Target, 7,8-dihydroneopterin aldolase from Bacteria: MQNFDLLHVRQIRAYGYTGLLPEERRLGQWFEVDLSLWLDLAPAAASDVIAETFDYVQAVTAVQELIQTQSFQLIETLAEAIAQLSLADPRIQQVRVQLTKLTPPIANFSGCVTVELTRSPASSHPSGNSRYLERVQPS
Starting nanobody, numbered sequentially along the chain: QVQLVESGGGLVQPRGSLRLSCAASGFDFSRYLMSWYRQAPGKEREMVSTISGSERFINYSDSVKGRFTISRDNAKNTVYLHMNSLKPEDTAVYYCNAIALSGSPWGQGTQVTVSS

Co-folded model of the target and the binder:
């Protein structure tokens, strides 16, 4: 199958405690996630059977719980965890995660910060211990 | 019914080692990220380490990085925490939990005490 169909789940919002600053990890803030999921939608479309469809309700709930219950230092790490959560379904051939810190604690900045990453089951790390990502230390 | 049972805790001397186990049942274990948490007396429960079902994502808190190793055996529905170079500040009740599993209860935990 050279082309996969695409399912978007947009504007998943949850309050979480990921952040480099101690006050971010203590006080928390709102995060927003957009998922893009590459999969074959033909079985569900052809059969009209619930068992053939991807459970996007579970996906929303799972992402929200991950954000709410896990605290990392880097949003890159949270985004990676969301990607790995999504790839647990064997139907998913690729996931793109856009994770936004909606109100980053940056002086005189009224915008947001978004990390975007793309992962697939076949392109990633070997089984076993993987290296975790670390940010370049700020100067 | 989701069940998580921690074991392997005990009393250990400083710089010693312990291996914790968490036996899981009642859900498709291999699909879920598993985390270890700990709670010391008078403190909030904190994340210690996380591992994905594929084992391709592993994360550690700064306080344990380089000393603890998380692993899992999906055939046995078990997640492990191998703790080396233990310090008195590692004294806590240790818990495992499945991330994003609806209704996942906390277990009883397993007590780790590092004496001085």
């Amino acid at each position: 199958m050279q082309n996969f169909d695409l399912l978007h789940v947009r504007q998943i919002r949850a309050y979480g405690y990921t952040g480099l600053l101690p006050e971010e990890r203590r006080l928390g803030q709102w995060f927003e996630v957009d998922l893009s999921l590459w999969l074959d939608l033909a079985p569900a479309a052809a059969s009209d059977v619930i068992a053939e469809t991807f459970d996007y309700v579970q996906a929303v709930t799972a992402v929200q719980e991950l954000i709410q219950t896990q605290s990392f230092q880097l949003i890159e790490t949270l985004a990676e965890a969301i990607a790995q959560l999504s790839l647990a379904d064997p139907r998913i051939q690729q996931v793109r995660v856009q994770l936004t810190k909606l109100t980053p604690p940056i002086a005189n900045f009224s915008g947001c910060v978004t990390v975007e990453l793309t992962r697939s089951p076949a392109s990633s790390h070997p089984s076993g211990n993987s290296r975790y990502l670390e940010r370049v230390q700020p100067s | 019914q989701v069940q998580l049972v921690e074991s392997g805790g005990g009393l250990v001397q400083p710089r010693g080692s312990l291996r914790l186990s968490c036996a899981a049942s009642g859900f498709d274990f291999s699909r879920y990220l598993m985390s270890w948490y700990r709670q010391a007396p008078g403190k909030e429960r904190e994340m210690v380490s996380t591992i994905s079902g594929s084992e391709r994502f592993i994360n550690y808190s700064d306080s344990v990085k380089g000393r603890f190793t998380i692993s899992r055996d999906n055939a046995k529905n078990t997640v492990y925490l191998h703790m080396n170079s233990l310090k008195p500040e590692d004294t806590a009740v240790y818990y495992c939990n499945a991330i994003a599993l609806s209704g996942s209860p906390w277990g009883q935990g397993t007590q780790v005490t590092v004496s001085s």

The structures and effects described here were computed, not measured; they are plausible predictions that no experiment has checked.

## Variant 1: A100G/L101M

Both mutations sat in CDR3. In the starting design, Ala100 packed against the target's Ala62 and Glu65, and its backbone hydrogen-bonded to Glu65. Leu101 also reached Glu65 through a backbone hydrogen bond.

A100G/L101M binding outlook: likely positive. The variant became the best design so far.

Gly100 made backbone hydrogen bonds to the target's Gln58 and Glu65, while Met101 only grazed Glu65. The binder shifted slightly: Tyr37 gained a hydrogen bond to Thr69, but Leu33 lost its packing on Ala81 and Ser52 its packing on Gln84. Glycine, having no side chain, may have let the loop settle closer, though the two mutations were not separated.

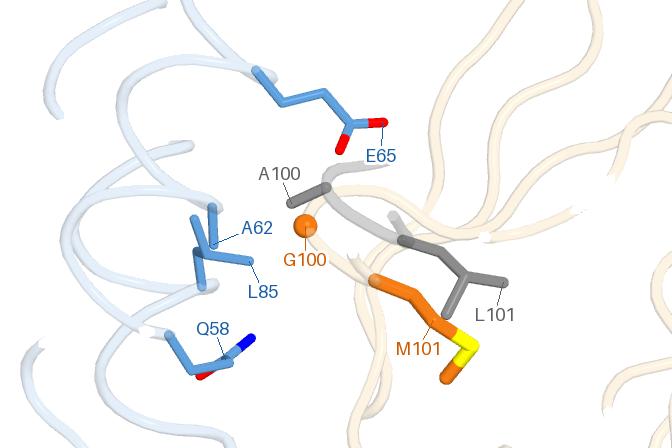
A100G/L101M with the target's Gln58, Ala62, Glu65 and Leu85; the old side chains are gray, the new ones orange and the target's residues blue. Here and below, any dashes link polar atoms that lie close in one sampled model; the description keeps to bonds found in a majority of the models.

## Variant 2: S35N/T50S

Ser35, in CDR1, and Thr50, in CDR2, both hydrogen-bonded to the target's Gln70, and Thr50 packed on it as well.

Change: S35N/T50S. Predicted effect on the binder's hold on the target: much looser. The best design so far stayed in place.

Asn35 made only slight contact with Gln70; Ser50 kept its hydrogen bond but lost the packing. Tyr32 and Ile99 found new contacts, yet Met47 came away from Phe72. Asparagine is polar like serine but larger, so it may have fitted poorly beside Gln70.

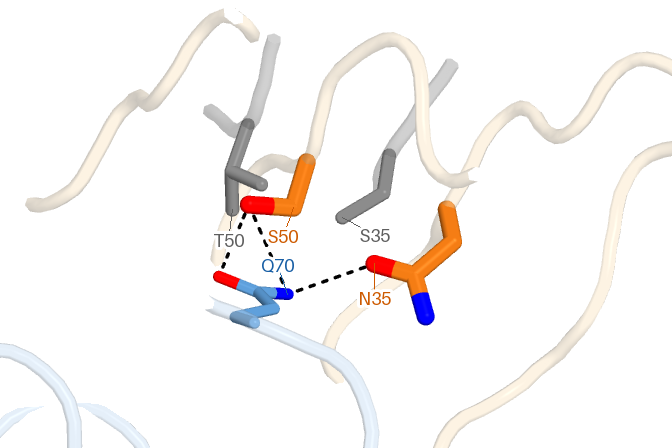
S35N/T50S beside the target's Gln70.

## Variant 3: R31K/L33S

Both mutations fell in CDR1. Arg31 formed a salt bridge with the target's Asp89, and Leu33 packed on Leu85.

The model suggested that R31K/L33S left affinity for the target far lower than before, so the variant was set aside.

It could not place this variant reliably, so no new contacts can be described. Lysine keeps arginine's positive charge, which makes the other mutation the likelier culprit: serine is too small and polar to replace leucine's greasy contact. That remains an inference, since the pair was tried together.

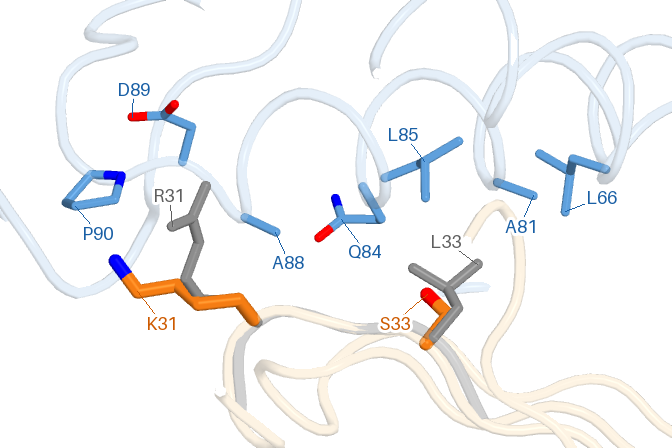
R31K/L33S laid onto the earlier design's pose, near the target's Leu66, Ala81, Gln84, Leu85, Ala88, Asp89 and Pro90.

## Variant 4: S35P/N59I

Ser35 was still hydrogen-bonded to the target's Gln70. Asn59, in CDR2, packed on the target's Phe72.

Next came S35P/N59I, which was predicted to worsen binding severely. It was not carried forward.

The modelled position was too uncertain to read contacts from. Proline's side chain cannot hydrogen-bond, so the link to Gln70 was probably lost. Whether Ile59 also did harm cannot be told from this pair.

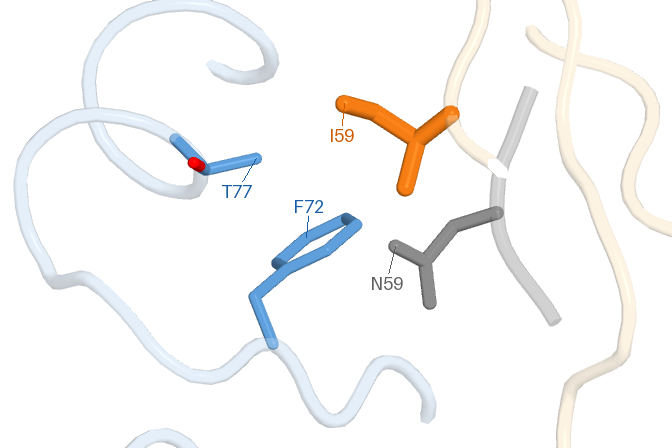
N59I near the target's Phe72 and Thr77.

## Variant 5: R31Y/L33E

The same two CDR1 positions changed again. Arg31 had its salt bridge with the target's Asp89, and Leu33 its packing on Leu85.

R31Y/L33E binding outlook: likely strongly negative. The best design so far was kept.

Once more there was no dependable placement of the binder. Glu33 would put a negative charge where a greasy side chain had met Leu85, a plausible reason for the loss, although the accompanying R31Y may have contributed.

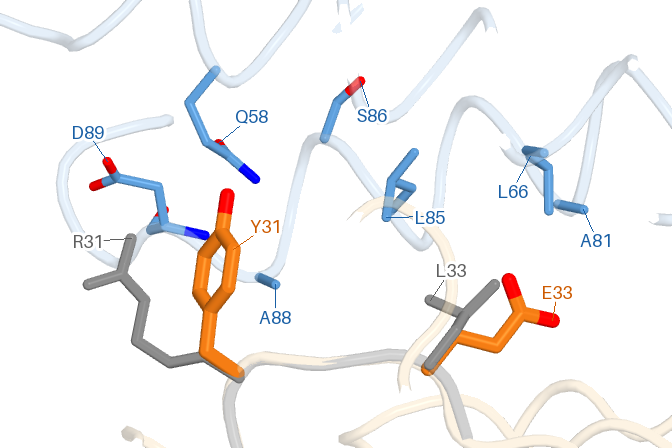
R31Y/L33E laid onto the earlier design's pose, with the target's Gln58, Leu66, Ala81, Leu85, Ser86, Ala88 and Asp89.

## Variant 6: A98V/I99L

These neighbors lie in CDR3. Ala98 made only slight contact with the target's Glu65, whereas Ile99 packed on Leu66 and Gln70.

Change: A98V/I99L. Predicted effect on the binder's hold on the target: much looser. The variant was dropped.

Val98 had no lasting contact, and Leu99 merely brushed Leu66, Gln70 and Leu85. As the binder shifted, Leu33 lost Leu85, Met47 lost Phe72 and Gly100 lost its backbone hydrogen bond to Glu65. Leucine is as greasy as isoleucine but shaped differently, so fit may matter here as much as greasiness.

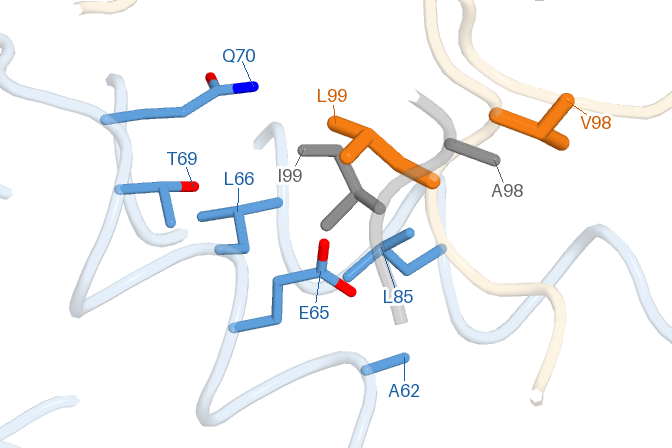
A98V/I99L with the target's Ala62, Glu65, Leu66, Thr69, Gln70 and Leu85.

## Variant 7: F57Y/A98K

Phe57, in CDR2, packed against five target residues: Phe72, Thr77, Glu80, Ala81 and Gln84. Ala98, in CDR3, lightly touched Glu65.

The model suggested that F57Y/A98K left affinity for the target far lower than before. The best design so far did not change.

No trustworthy pose emerged, so the fate of those contacts is unknown. Tyrosine keeps the aromatic ring but adds a polar hydroxyl, which may sit badly in a closely packed spot. Lys98, much longer than alanine and charged, could equally be to blame.

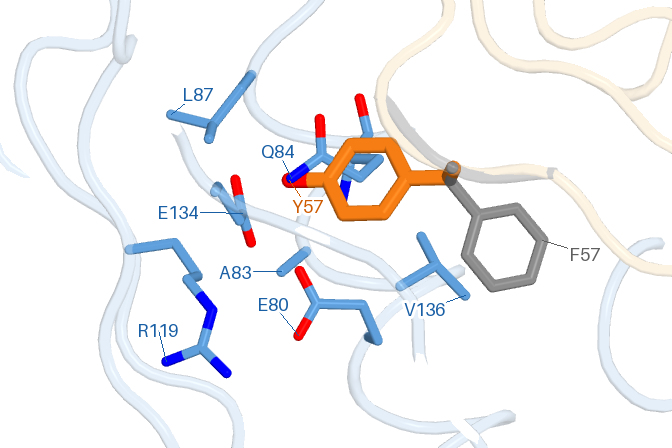
F57Y laid onto the earlier design's pose, near the target's Glu80, Ala83, Gln84, Leu87, Arg119, Glu134 and Val136.

## Variant 8: I58M/N59T

Both mutations were in CDR2. Ile58 had no lasting contact with the target, while Asn59 packed on the target's Phe72.

Then came I58M/N59T, which was predicted to worsen binding severely. The variant went no further.

The model was unsure where this binder would sit, and the earlier contacts do not explain so large a loss. Threonine is a modest replacement for asparagine, and Ile58 had seemed to do little.

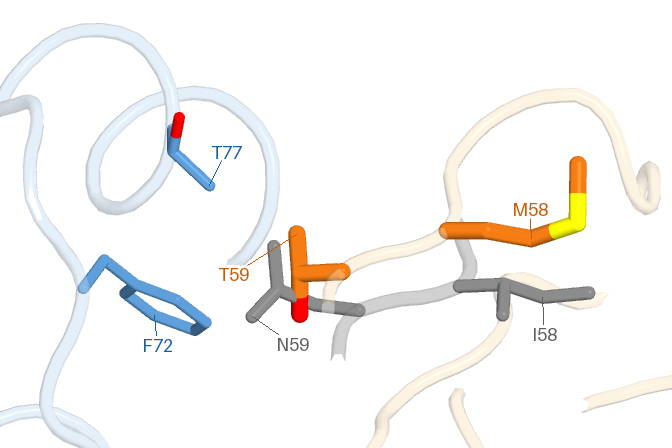
I58M/N59T with the target's Phe72 and Thr77.

## Variant 9: R56I/S102G

Arg56, in CDR2, made slight contact with the target's Gln84 and Ser123. Ser102, in CDR3, had no steady contact.

R56I/S102G binding outlook: likely positive. This variant became the best design so far.

Ile56 packed on Gln84 and Ala122, and Gly102 made a backbone hydrogen bond to Glu65. Nearby, Ile99 packed on Glu65 and Met101 regained a backbone hydrogen bond to it, while Tyr37 lost its hydrogen bond to Thr69. Glycine's missing side chain may have helped the loop approach Glu65, but the pair does not show which mutation mattered.

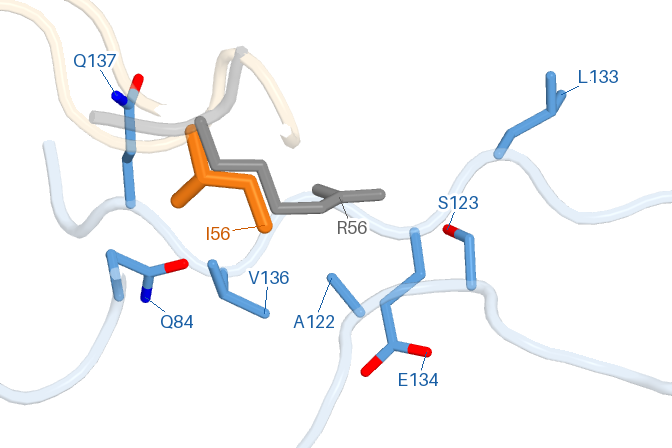
R56I near the target's Gln84, Ala122, Ser123, Leu133, Glu134, Val136 and Gln137.

## Variant 10: S54N/I56R

In CDR2, Ser54 hydrogen-bonded to the target's Gln84. Ile56, two positions along, packed on Gln84 and Ala122.

Change: S54N/I56R. Predicted effect on the binder's hold on the target: neither tighter nor looser. The best design so far, with Ser54 and Ile56, was retained.

Asn54 kept the hydrogen bond to Gln84. Arg56 still packed on Gln84 and used its side chain to hydrogen-bond to the backbone of Pro121, while Arg31 lost a hydrogen bond to the backbone of Ala88. Arginine's polar contact may have made up for isoleucine's greasy one.

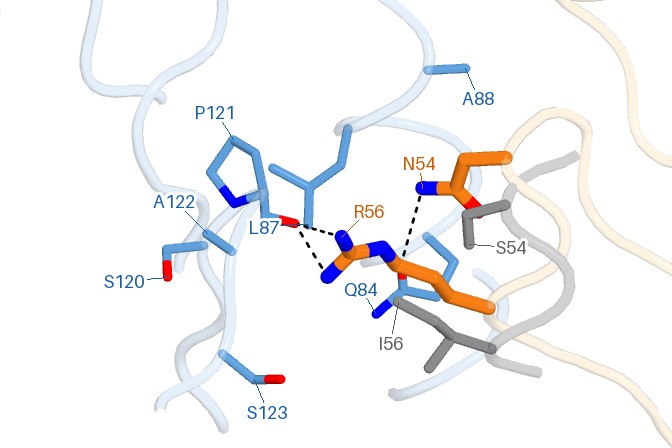
S54N/I56R with the target's Gln84, Leu87, Ala88, Ser120, Pro121, Ala122 and Ser123.

## Variant 11: S35Y/G100A

Ser35 kept its hydrogen bond to the target's Gln70. In CDR3, the backbone of Gly100 hydrogen-bonded to Gln58 and Glu65.

The model suggested that S35Y/G100A left affinity for the target far lower than before. The variant was discarded.

Its position on the target could not be settled. Tyrosine is far bulkier than serine and may not fit beside Gln70. G100A merely restored the starting residue, but the surrounding loop had changed since, so its share is uncertain.

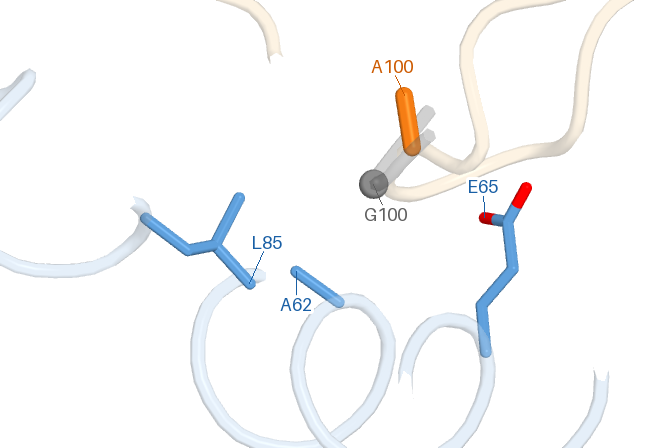
G100A laid onto the earlier design's pose, near the target's Ala62, Glu65 and Leu85.

## Variant 12: R31S/S54N

Arg31, in CDR1, packed on the target's Ala88 and Asp89, formed a salt bridge with Asp89, and hydrogen-bonded through its side chain to the backbone of Ala88. Ser54, in CDR2, hydrogen-bonded to Gln84.

Next came R31S/S54N, which was predicted to improve binding. It became the best design so far.

Ser31 barely met Ala88, while Asn54 held on to Gln84. The binder shifted: Ile99 packed on Leu85 and Met101 on Gln58 and Ala59, although Leu33 lost Leu85 and Gly100 lost both backbone hydrogen bonds. The new greasy contacts in CDR3 may have outweighed the lost salt bridge, but the mutations' separate effects are unknown.

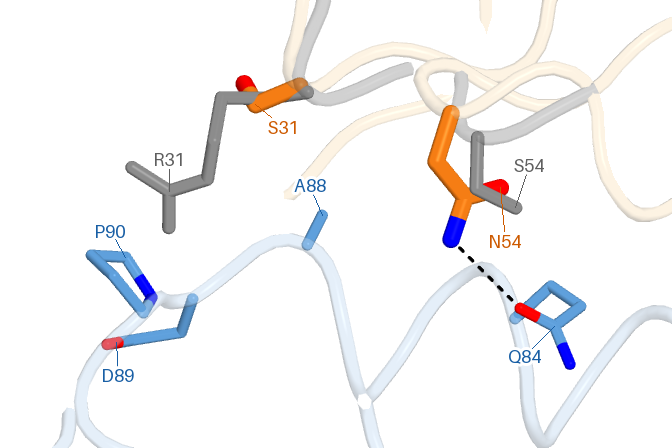
R31S/S54N with the target's Gln84, Ala88, Asp89 and Pro90.

## Variant 13: S35P/G102Y

Ser35 again hydrogen-bonded to the target's Gln70. Gly102, in CDR3, lay loosely against Gln58.

S35P/G102Y binding outlook: likely strongly negative. The best design so far stood.

Pro35 only skimmed Gln70, and Thr50 lost its packing on the same residue. Tyr102, despite its size, touched Gln58 no more firmly than glycine had. Proline's inability to hydrogen-bond through its side chain fits the weaker hold on Gln70, though Tyr102 may have added to the loss.

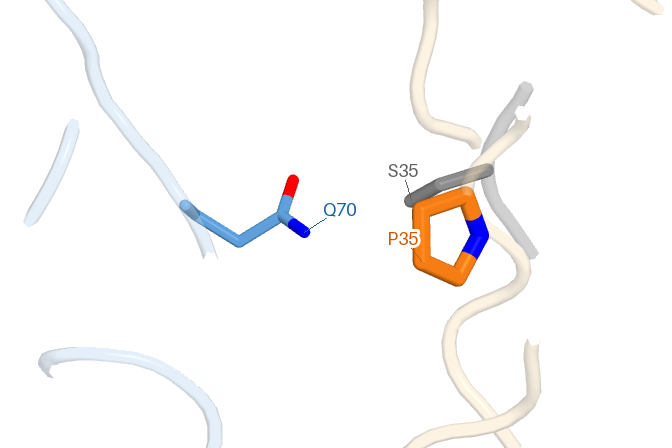
S35P beside the target's Gln70.

## Variant 14: S52N/F57N

Both positions are in CDR2. Ser52 lightly touched the target's Gln84; Phe57 packed on Phe72, Thr77, Glu80, Ala81 and Gln84.

Change: S52N/F57N. Predicted effect on the binder's hold on the target: much looser. The variant was rejected.

The model gave no placement firm enough to interpret. Asparagine is smaller than phenylalanine, polar and without an aromatic ring, so it probably could not fill Phe57's place. The part played by S52N is unclear.

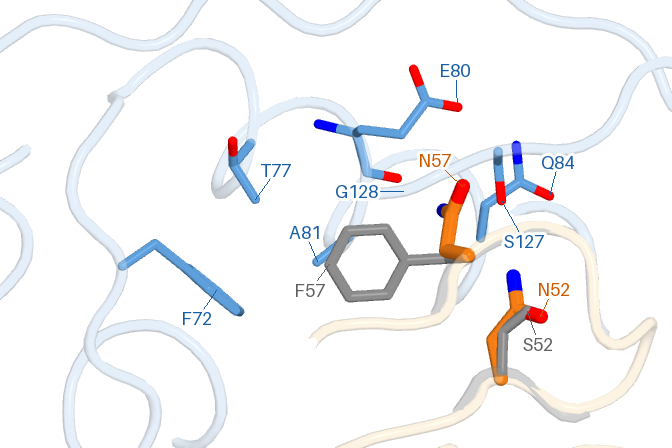
S52N/F57N laid onto the earlier design's pose, near the target's Phe72, Thr77, Glu80, Ala81, Gln84, Ser127 and Gly128.

## Variant 15: F57W/S104Y

Phe57 had the same five packing partners on the target. Ser104, in CDR3, packed on Glu65.

The model suggested that F57W/S104Y left affinity for the target far lower than before. The best design so far remained.

The binder's position was again unresolved. Tryptophan is aromatic and greasy but larger than phenylalanine, and tyrosine is much larger than serine. Excess bulk at either site, or both, could explain the result.

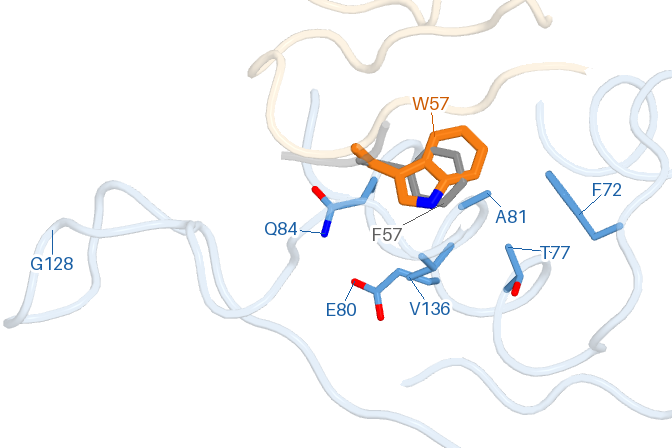
F57W with the target's Phe72, Thr77, Glu80, Ala81, Gln84, Gly128 and Val136.

## Variant 16: S35Q/S104R

Ser35 hydrogen-bonded to the target's Gln70, and Ser104 packed on the target's Glu65.

Then came S35Q/S104R, which was predicted to worsen binding severely. It was not adopted.

No new contacts could be assigned with confidence. Glutamine can hydrogen-bond, but it is longer than serine and may be too large for this place. Arg104 might have been expected to attract the negative Glu65; if it did, that was not enough to rescue the pair.

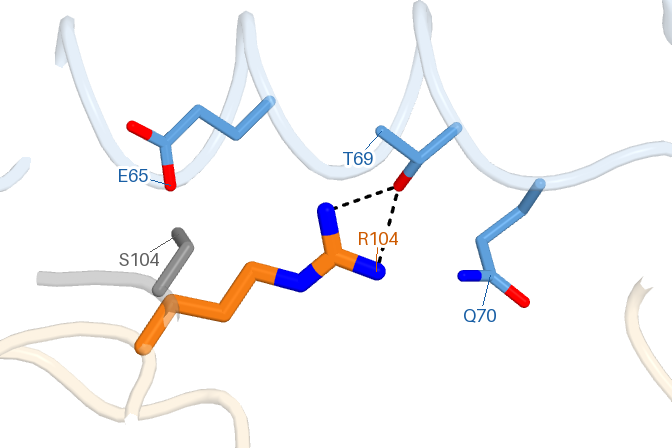
S104R near the target's Glu65, Thr69 and Gln70.

## Variant 17: L33Y/I58K

Leu33, in CDR1, lightly touched the target's Leu66, Gln70 and Ala81. Ile58, in CDR2, grazed Ser127 and Asn129.

L33Y/I58K binding outlook: likely strongly negative. The best design so far was left unchanged.

Tyr33 packed on Leu66, Ala81, Gln84 and Leu85, and its side chain hydrogen-bonded to the backbone of Ala81. Lys58 had no lasting contact. The binder as a whole sat differently, so tyrosine's bulk may have gained local contacts at the expense of the rest.

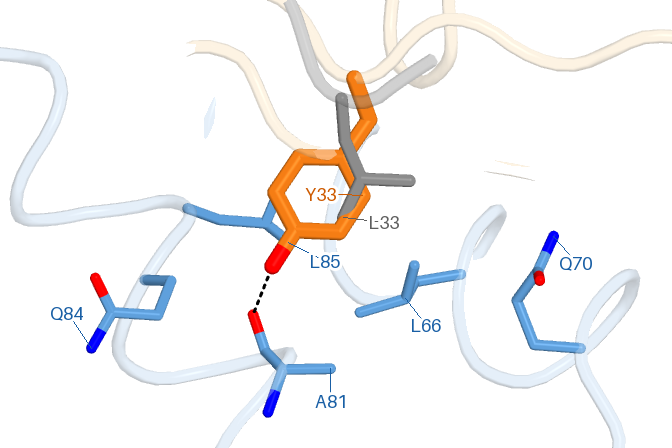
L33Y with the target's Leu66, Gln70, Ala81, Gln84 and Leu85.

## The best design overall

The best design was the R31S/S54N variant, which also carried R56I, A100G, L101M and S102G. It was predicted to bind far better than the starting nanobody, in a pose the model held with confidence.

Final sequence: QVQLVESGGGLVQPRGSLRLSCAASGFDFSSYLMSWYRQAPGKEREMVSTISGNEIFINYSDSVKGRFTISRDNAKNTVYLHMNSLKPEDTAVYYCNAIGMGGSPWGQGTQVTVSS

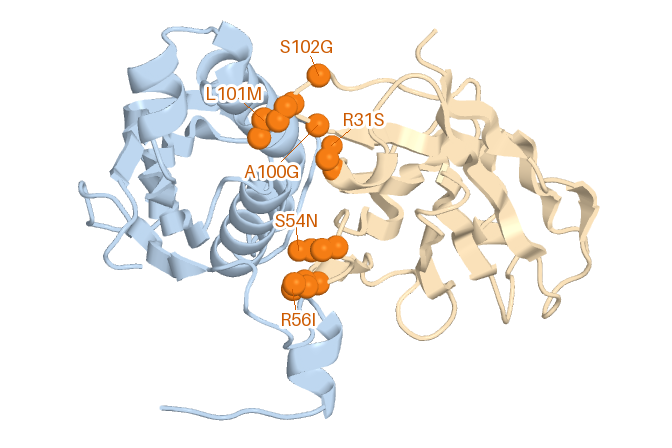
The whole final complex, with the target pale blue, the binder pale orange and the side chains that differ from the start shown as orange spheres.

## What this target wants from a binder

The predictions favor a small, hydrogen-bonding serine at position 35, facing the target's Gln70. Asparagine, proline, tyrosine and glutamine all fared far worse there, though always alongside another mutation. Tyr37 and Thr50 also hydrogen-bond to Gln70.

Position 57 favors phenylalanine, packed among Phe72, Thr77, Glu80, Ala81 and Gln84. Tyrosine, tryptophan and asparagine did not replace it in the pairs tried. Asn59 and Met47 pack on Phe72, and both replacements of Asn59 came in poor variants.

In CDR3, greasy Ile99 and Met101 suit the surface formed by Glu65, Leu66, Leu85, Gln58 and Ala59, with small residues around them: glycine at 100 and 102, serine at 104. Leucine at 99 is best avoided.

Position 54 wants a polar side chain for Gln84; serine and asparagine both serve. Position 56 seems tolerant, as isoleucine and arginine scarcely differed when tested with S54N. The salt bridge from Arg31 to Asp89 looks dispensable, since serine appeared there in an improved pair.

Leu33 makes only light contact in the final design, yet serine, glutamate and tyrosine there all accompanied large predicted losses. The broader caution is against adding bulk or charge at closely packed positions, and against judging a mutation by its own new contacts while the rest of the binder moves.